Substitutions in an antibody Fv modelled against a Xanthomonadales ADP-ribosyl-(dinitrogen reductase) hydrolase

Target sequence: MDNIKISKATLDKLKSKHDLTEKDVFEAIANRSGHLLRDTREKHRTDPPTMWFVAYTNHRRLIKVCVMQRDDGIHVKTAYDANETEIIIYRVHGKPTDF

Starting Fv: VH: QVQLPESGPRLVKPSETLSLTCSVSGESISSQVLSLTWIRQHPGKGLEWIGNIYNIGYIAYSPSLKTRLTISIDTSKNQFYLRLNSATAADTAVYYCARVKYTVIDPDGLTVKSDVWGQGTTVTVSS VL: DIVMTQSPLSLPVTPGEPASISCRSSQSFNPDSQNDTIDWYLQKPGQSPQLLIYLVSKRLSGVPDRFSGSGSGTYFTLKISRVEAEDVGVYYCMQRNYFPPTFGQGTKVEIK

Structure prediction before any mutation:
Amino acid sequence: MDNIKISKATLDKLKSKHDLTEKDVFEAIANRSGHLLRDTREKHRTDPPTMWFVAYTNHRRLIKVCVMQRDDGIHVKTAYDANETEIIIYRVHGKPTDF
Amino acid sequence: QVQLPESGPRLVKPSETLSLTCSVSGESISSQVLSLTWIRQHPGKGLEWIGNIYNIGYIAYSPSLKTRLTISIDTSKNQFYLRLNSATAADTAVYYCARVKYTVIDPDGLTVKSDVWGQGTTVTVSS
Amino acid sequence: DIVMTQSPLSLPVTPGEPASISCRSSQSFNPDSQNDTIDWYLQKPGQSPQLLIYLVSKRLSGVPDRFSGSGSGTYFTLKISRVEAEDVGVYYCMQRNYFPPTFGQGTKVEIK
Repeated sequence: MDNIKISKATLDKLKSKHDLTEKDVFEAIANRSGHLLRDTREKHRTDPPTMWFVAYTNHRRLIKVCVMQRDDGIHVKTAYDANETEIIIYRVHGKPTDF
Repeated sequence: QVQLPESGPRLVKPSETLSLTCSVSGESISSQVLSLTWIRQHPGKGLEWIGNIYNIGYIAYSPSLKTRLTISIDTSKNQFYLRLNSATAADTAVYYCARVKYTVIDPDGLTVKSDVWGQGTTVTVSS
Repeated sequence: DIVMTQSPLSLPVTPGEPASISCRSSQSFNPDSQNDTIDWYLQKPGQSPQLLIYLVSKRLSGVPDRFSGSGSGTYFTLKISRVEAEDVGVYYCMQRNYFPPTFGQGTKVEIK
């Protein structure tokens, strides 16, 4: 938690394409009630693996956050409003307690 | 067999509230991974998504309608509701209730088990 | 909002022949999304819409295998390998990749 990294390029993308702030992302990370899920899609394979979750911001915006866990911290790769398919999958496999 | 009849007043005066009820029969809306959706179709035009609710309370609203729109569910009555305040002639449409039931196998996707729509109800907003 | 543009808007067909309907999005879908969420619906005359294809290419149970969906990026297609009389109606694509969900304007398929 203490070592969350978001590059300027990622932050600019979040603001311009998804209307998300750094604060929104930190709130979602802090509010996460479910598991991290591995992105198993073959064309999205990464090393280290990309992990994702769905959580609320403090203003009840439900977002998906994608991260990579590295030796220097948790790197946020993207975040955006979760779509219906992602919410359904996350409820079943991520087992959140607040949705 | 699952059915989703829509009901409510078919004539609404401008500035009044458009209120519709979707009554779900043949299954409980509290028991599985379901999405309940309101969709409308303006005269001579295509389909417009209004909003949806998962059966445990997550609600999404069309941004263009959000300030006037309330969607809710009553699991004890097996009913799904639409309220659209401050109606205008632009809200004249056929309103559909739709339900999608899912099976989720893994994070790579989901399977739609079934898709059911109501017959639609025509609401006219006119003096 | 994402605009979904269908082509053609009107498609007269001869029974037994193939048909193809395209749907183009106003921007490329989010590459980070778990799935491209494109659905195809048919609204037969006087009826409510019904789902045919979901998640680009998955057929709903009970939908005949003459219907198939494909595509990626900005371009998606519904194909009917051999049109039958009961296939007439208006076909809609719908995207659920970006919020809010949006429909194409429809393609009317009729026997000629």

The site centered on the target's helical stretch from Glu84 to His93, which offered a carboxylate beside the nonpolar Ile87, Ile88, Ile89 and Val92. Heavy-chain CDRs 2 and 3 covered this stretch, while light-chain CDR1 reached a more polar patch around Lys13, Arg41, Thr78 and Tyr80. Binder residues carry H: or L: for heavy or light chain, numbered sequentially along each, and target residues have no prefix.

All structures and binding outcomes here were computed, not measured. Each mutant was built from and compared with the baseline, the best design up to that point.

The first mutant was H:G109D/L:D32E. H:Gly109 had only grazed Ile89, while L:Asp32 had a salt bridge to Lys13, a hydrogen bond to Thr78 and backbone bonds to Arg41, Lys64 and Tyr80. Predicted affinity was maintained, and the baseline stayed. L:Glu32 kept Lys13, Thr78 and Tyr80, suggesting that either acid could serve this patch, and H:Asp109 remained peripheral.

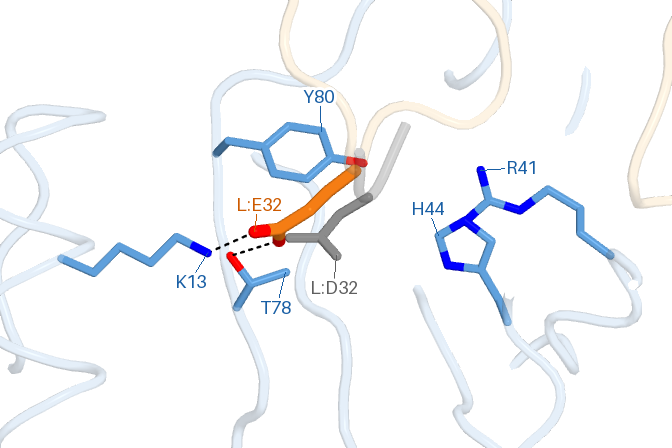
L:D32E near Lys13, Thr78 and Tyr80, with the old side chain in gray, the new one in orange and target residues in blue. In every panel, a dashed line is a polar contact in that particular model; only those that persist from model to model count as bonds in the text.

H:D108S/H:G109D replaced H:Asp108, which hydrogen-bonded to Thr40, along with the neighboring glycine by Ile89. The modelled association seemed to hold, and neither substitution was kept. Neither new residue made a lasting contact, so the Thr40 bond may have been dispensable, or offset by a new backbone bond from H:Val104 to His93.

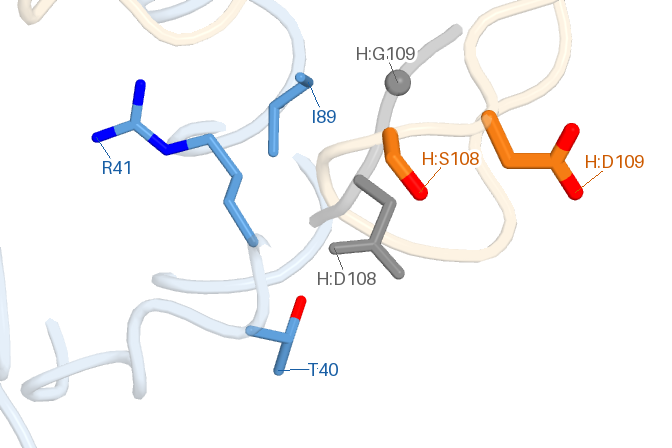
H:D108S/H:G109D with Thr40, Arg41 and Ile89.

H:V104P/H:D108R altered the valine lying against Ile89 and Val92 and the aspartate bonded to Thr40. The prediction was strongly unfavorable, and the pair was dropped. No reliable bound arrangement emerged, leaving no contacts to interpret. Proline could have distorted the loop, or arginine could have been repelled by Arg41.

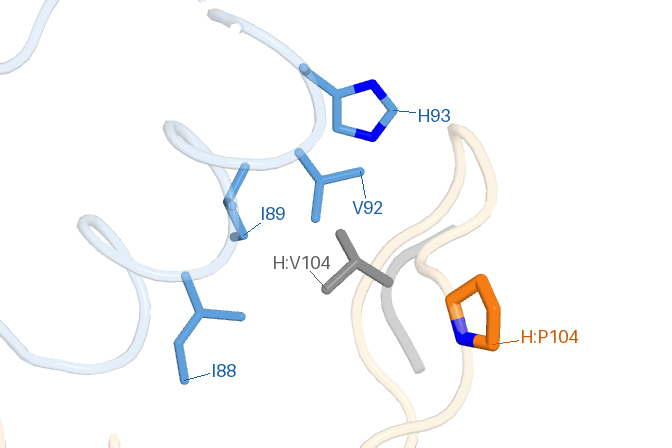
H:V104P, overlaid on the earlier design's pose, with Ile88, Ile89, Val92 and His93.

L:N35F replaced an asparagine that had only skimmed Arg41, Asn83, Thr85 and Ile89. The predicted complex appeared more stable, and this mutant became the baseline. The phenyl ring settled against Thr85, Glu86 and Ile89, and the backbone bonded to Asn83. A large nonpolar side chain probably buried helix surface that the small amide had left open.

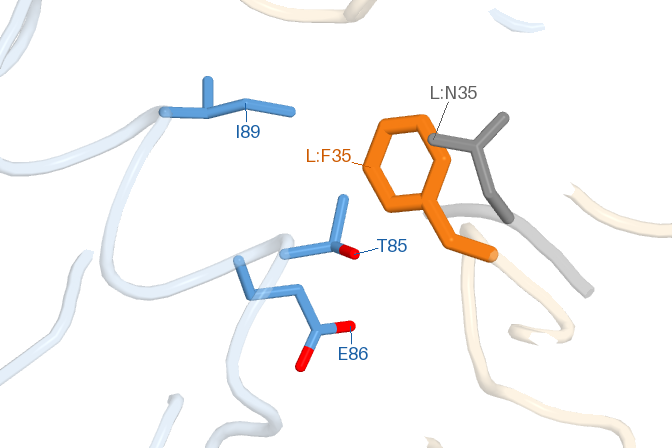
L:N35F with Thr85, Glu86 and Ile89.

H:D108E/L:S33T lengthened the acid bonded to Thr40 and added a methyl to L:Ser33, whose backbone bonded to Arg41. Predicted engagement waned, and the mutant was discarded. H:Glu108 lost Thr40, L:Thr33 made only faint contacts, and L:Phe35 slipped off Glu86. Since the Thr40 bond had been lost earlier without cost, crowding by threonine was plausible, though not tested alone.

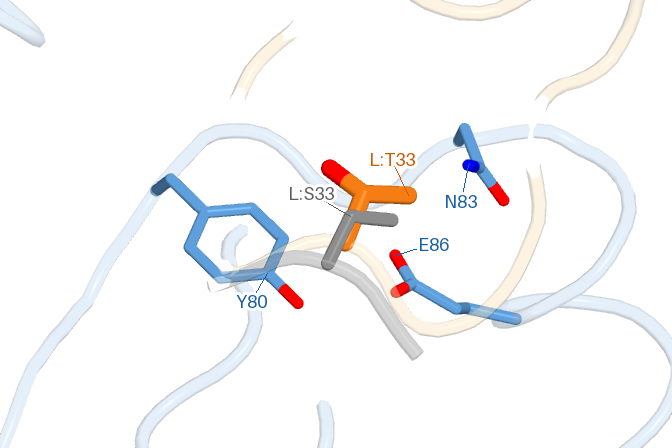
L:S33T with Tyr80, Asn83 and Glu86.

L:D32E was then tried alone, where the aspartate paired with Lys13 and bonded to Thr78. Its computed effect on engagement was negligible, so the baseline stood. Glutamate retained both interactions and added contact with Lys13 and a backbone bond to Arg41. The shared charge apparently mattered more than the length.

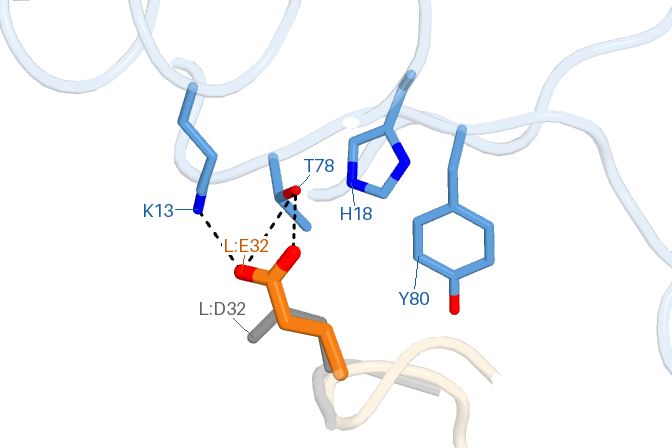
L:D32E with Lys13, His18, Thr78 and Tyr80.

H:D108N/L:Q34P neutralized the aspartate at Thr40 and replaced a glutamine resting against Arg41. Predicted affinity increased, and both substitutions entered the baseline. H:Asn108 kept the Thr40 bond and also lay against Asp39 and Arg41, while L:Pro34 preserved the Arg41 contact. A neutral amide may have sat more easily beside Asp39, and proline may have stiffened CDR-L1, but their contributions could not be separated.

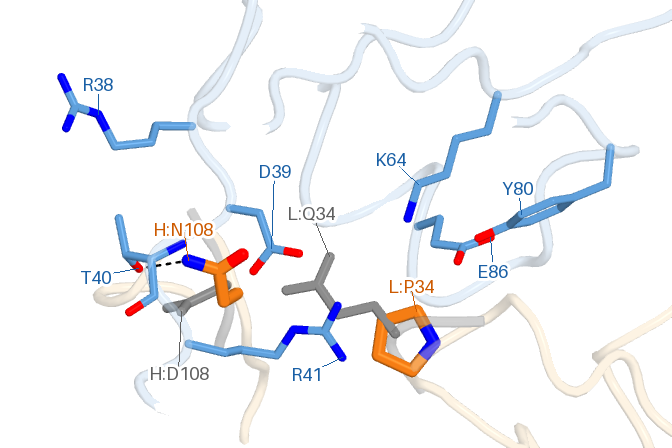
H:D108N/L:Q34P with Asp39, Thr40, Arg41 and nearby target residues.

H:G57W/H:V104M changed a glycine at the fringe of Arg91 and the valine that touched Ile89 and Val92 and now had a backbone bond to His93. The modelled association seemed to deteriorate, and the pair was set aside. H:Trp57 reached Arg91 and Phe99, but H:Met104 disengaged, with H:Ile105 taking over at Ile89 and Val92. The compact valine may have fitted better, although tryptophan could also have strained its loop.

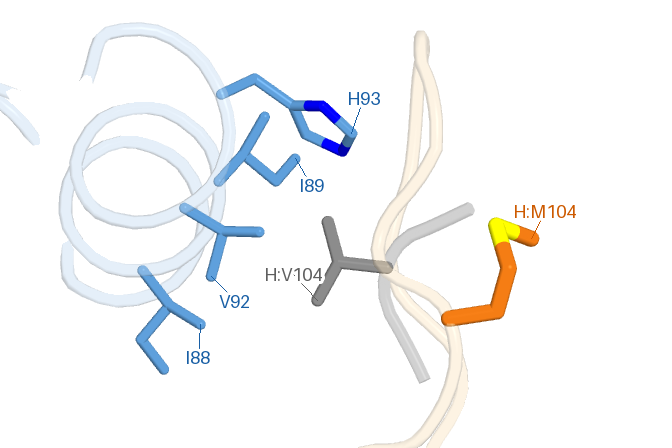
H:V104M with Ile88, Ile89, Val92 and His93.

L:N97E replaced an asparagine hydrogen-bonded to Asn83. The prediction was favorable, and the substitution was carried forward. Glutamate kept the bond and lay more closely against Asn83, as did L:Thr37. Farther off, L:Asp32 traded its Thr78 bond for a salt bridge to Lys17 and a bond to His18. The longer hydrogen-bond acceptor may have seated the light chain better overall.

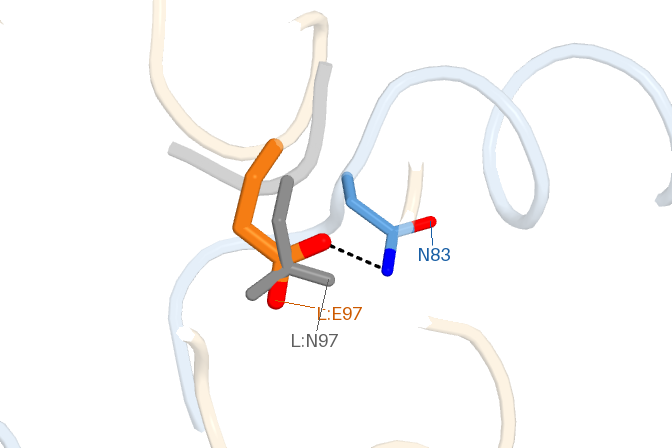
L:N97E with Asn83.

L:R96S shortened an arginine that held Glu84 through a salt bridge, close contact and a backbone-to-backbone bond. The predicted complex appeared far less stable, and arginine was retained. Serine still touched and hydrogen-bonded to Glu84, but the salt bridge was gone, as were the links from L:Asp32 to Lys17 and His18. Glu84 apparently needed a countercharge, for which a hydroxyl was a poor substitute.

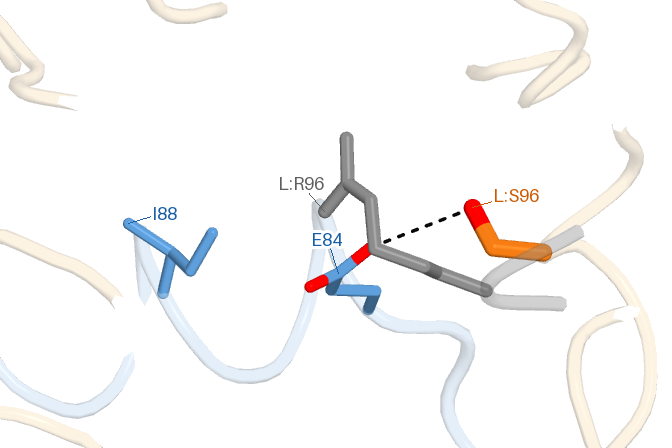
L:R96S with Glu84 and Ile88.

H:G109A added a methyl to the glycine at the edge of Ile89. Predicted engagement persisted unchanged, as did the baseline. Alanine, like aspartate before it, made no real contact, suggesting that this position lay outside the working interface.

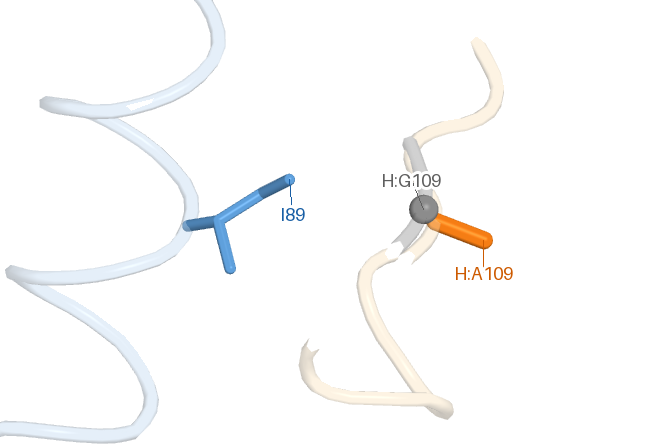
H:G109A with Ile89.

H:I105P/L:D32E replaced an isoleucine that only brushed His93 and the aspartate then engaging Lys13, Lys17, His18 and Tyr80. Computed engagement improved, making this the new baseline. H:Pro105 remained marginal, while L:Glu32 lost Lys17, kept the other partners and bonded to Thr78. Because L:D32E had been neutral earlier, proline may have helped by preorganizing CDR-H3. The background had since changed, however, so neither substitution could be credited alone.

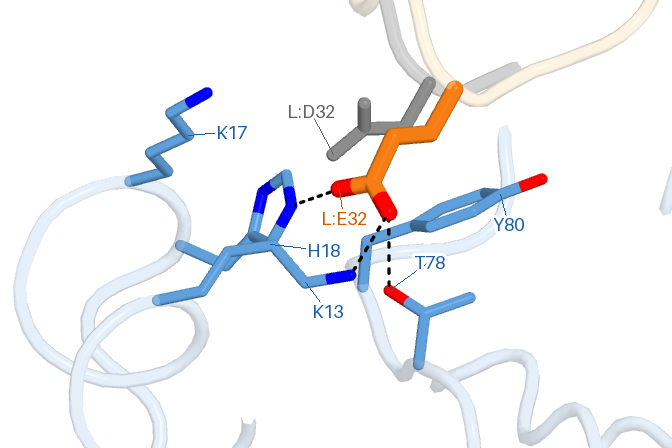
L:D32E with Lys13, Lys17, His18, Thr78 and Tyr80.

H:L110F/L:D36I changed a leucine nestled against Thr85, Ile88 and Ile89 and an aspartate with no stable target contact. Predicted affinity decreased sharply, and the mutant was dropped. H:Phe110 touched the same residues and L:Ile36 stayed clear of the target, so their contacts did not explain the loss. The ring may have been too bulky, or the aspartate may have supported the shape of CDR-L1.

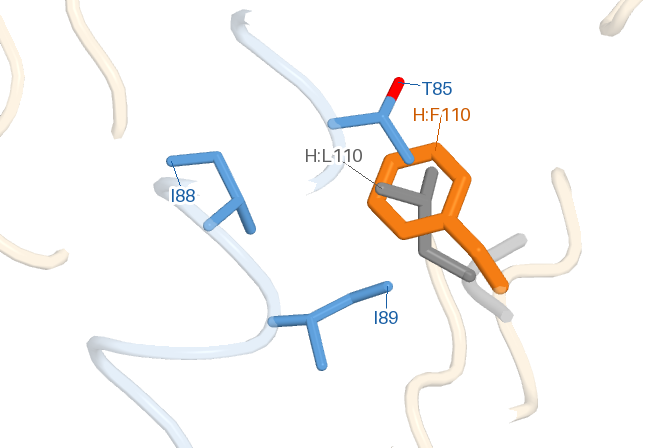
H:L110F with Thr85, Ile88 and Ile89.

H:L110M/L:P34V altered the same leucine on the helix and the proline against Arg41. The modelled association seemed to deteriorate severely, and neither substitution was kept. Both new residues retained their predecessors' partners, again leaving the cause unclear. Leucine's branched shape might have suited the helix better than methionine or phenylalanine, or losing proline might have loosened CDR-L1.

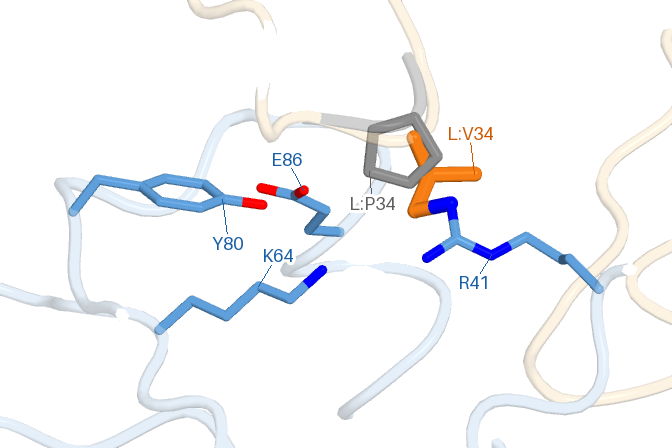
L:P34V with Arg41, Lys64, Tyr80 and Glu86.

L:L55F enlarged a CDR-L2 leucine that touched Thr85. The prediction was unfavorable, so leucine stayed. Phenylalanine still met Thr85 but found no new partner, and heavy-chain contacts shifted around Ile88, Arg91 and Phe99. The ring perhaps lacked room and nudged the Fv out of place.

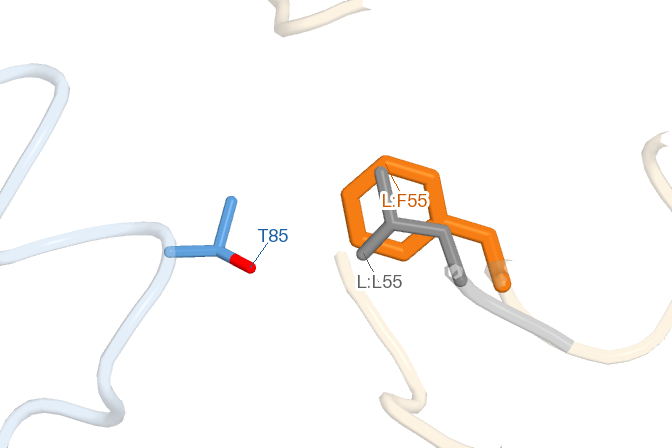
L:L55F with Thr85.

H:I56V trimmed an isoleucine that by now had no persistent target contact. The predicted complex appeared as stable as the baseline, which was retained. Valine made no steady contact either, which probably explained the tolerance, and the backbone bond from H:Tyr54 to Arg91 disappeared without evident cost.

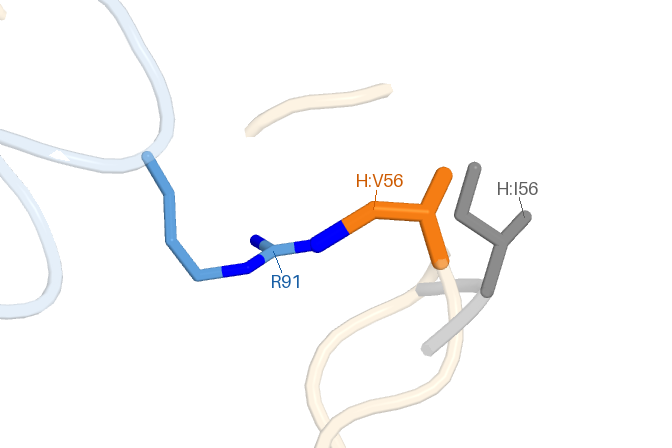
H:I56V with Arg91.

H:Y102L replaced a tyrosine lying against Ile88. Predicted engagement persisted unchanged, and the substitution was not adopted. Leucine hardly reached Ile88, but H:Tyr58 moved onto it, possibly compensating. The contacts from H:Tyr54 to Arg91 and H:Tyr58 to Phe99 also vanished, as they had in the H:Leu110 and L:Leu55 mutants, so their loss alone was unlikely to explain those declines.

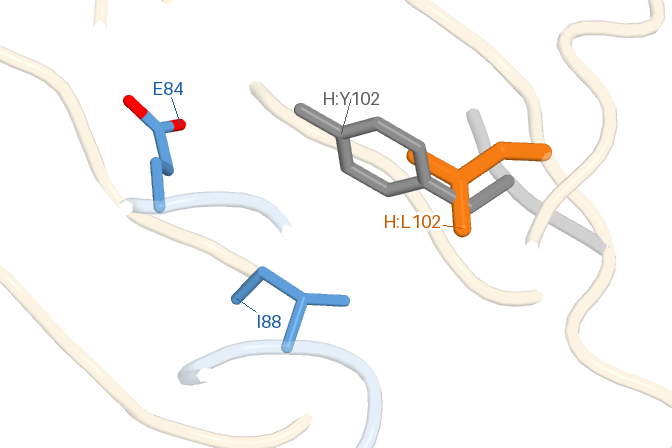
H:Y102L with Glu84 and Ile88.

The best design overall was the baseline reached with H:I105P/L:D32E, carrying H:I105P/H:D108N/L:D32E/L:Q34P/L:N35F/L:N97E. It was predicted to bind far better than the starting Fv, with a confidently modelled interface.

Final Fv: VH: QVQLPESGPRLVKPSETLSLTCSVSGESISSQVLSLTWIRQHPGKGLEWIGNIYNIGYIAYSPSLKTRLTISIDTSKNQFYLRLNSATAADTAVYYCARVKYTVPDPNGLTVKSDVWGQGTTVTVSS VL: DIVMTQSPLSLPVTPGEPASISCRSSQSFNPESPFDTIDWYLQKPGQSPQLLIYLVSKRLSGVPDRFSGSGSGTYFTLKISRVEAEDVGVYYCMQREYFPPTFGQGTKVEIK

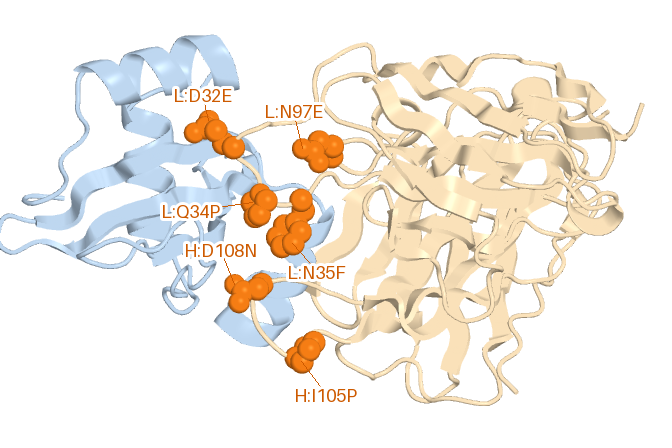
The final complex, with the target in pale blue, the binder in pale orange and side chains that differ from the start as orange spheres.

The predictions favored a binder that answered Glu84 with a positive charge and covered the adjoining helix with closely fitted nonpolar side chains. Single substitutions gave the clearest evidence: arginine at L:96 for Glu84, phenylalanine at L:35 against Thr85, Glu86 and Ile89, glutamate at L:97 for Asn83, and leucine over phenylalanine at L:55 beside Thr85. Paired substitutions suggested, less firmly, keeping H:Val104 against Ile89 and Val92 and H:Leu110 against Thr85, Ile88 and Ile89. H:Tyr54 and H:Tyr58 also lined this helix but were never varied.

On the polar side, the models favored an acid of either length at L:32 facing Lys13, a small serine at L:33 and asparagine at H:108 by Thr40. Prolines at L:34 and H:105 accompanied gains, possibly by stiffening their loops, whereas proline at H:104 was part of a large loss. H:56, H:102 and H:109 tolerated the changes tried but offered no gain. The changes to avoid, by these predictions, were removing the countercharge to Glu84, enlarging or reshaping side chains already fitted to the helix and, more tentatively, disturbing L:Ser33, L:Pro34 or L:Asp36.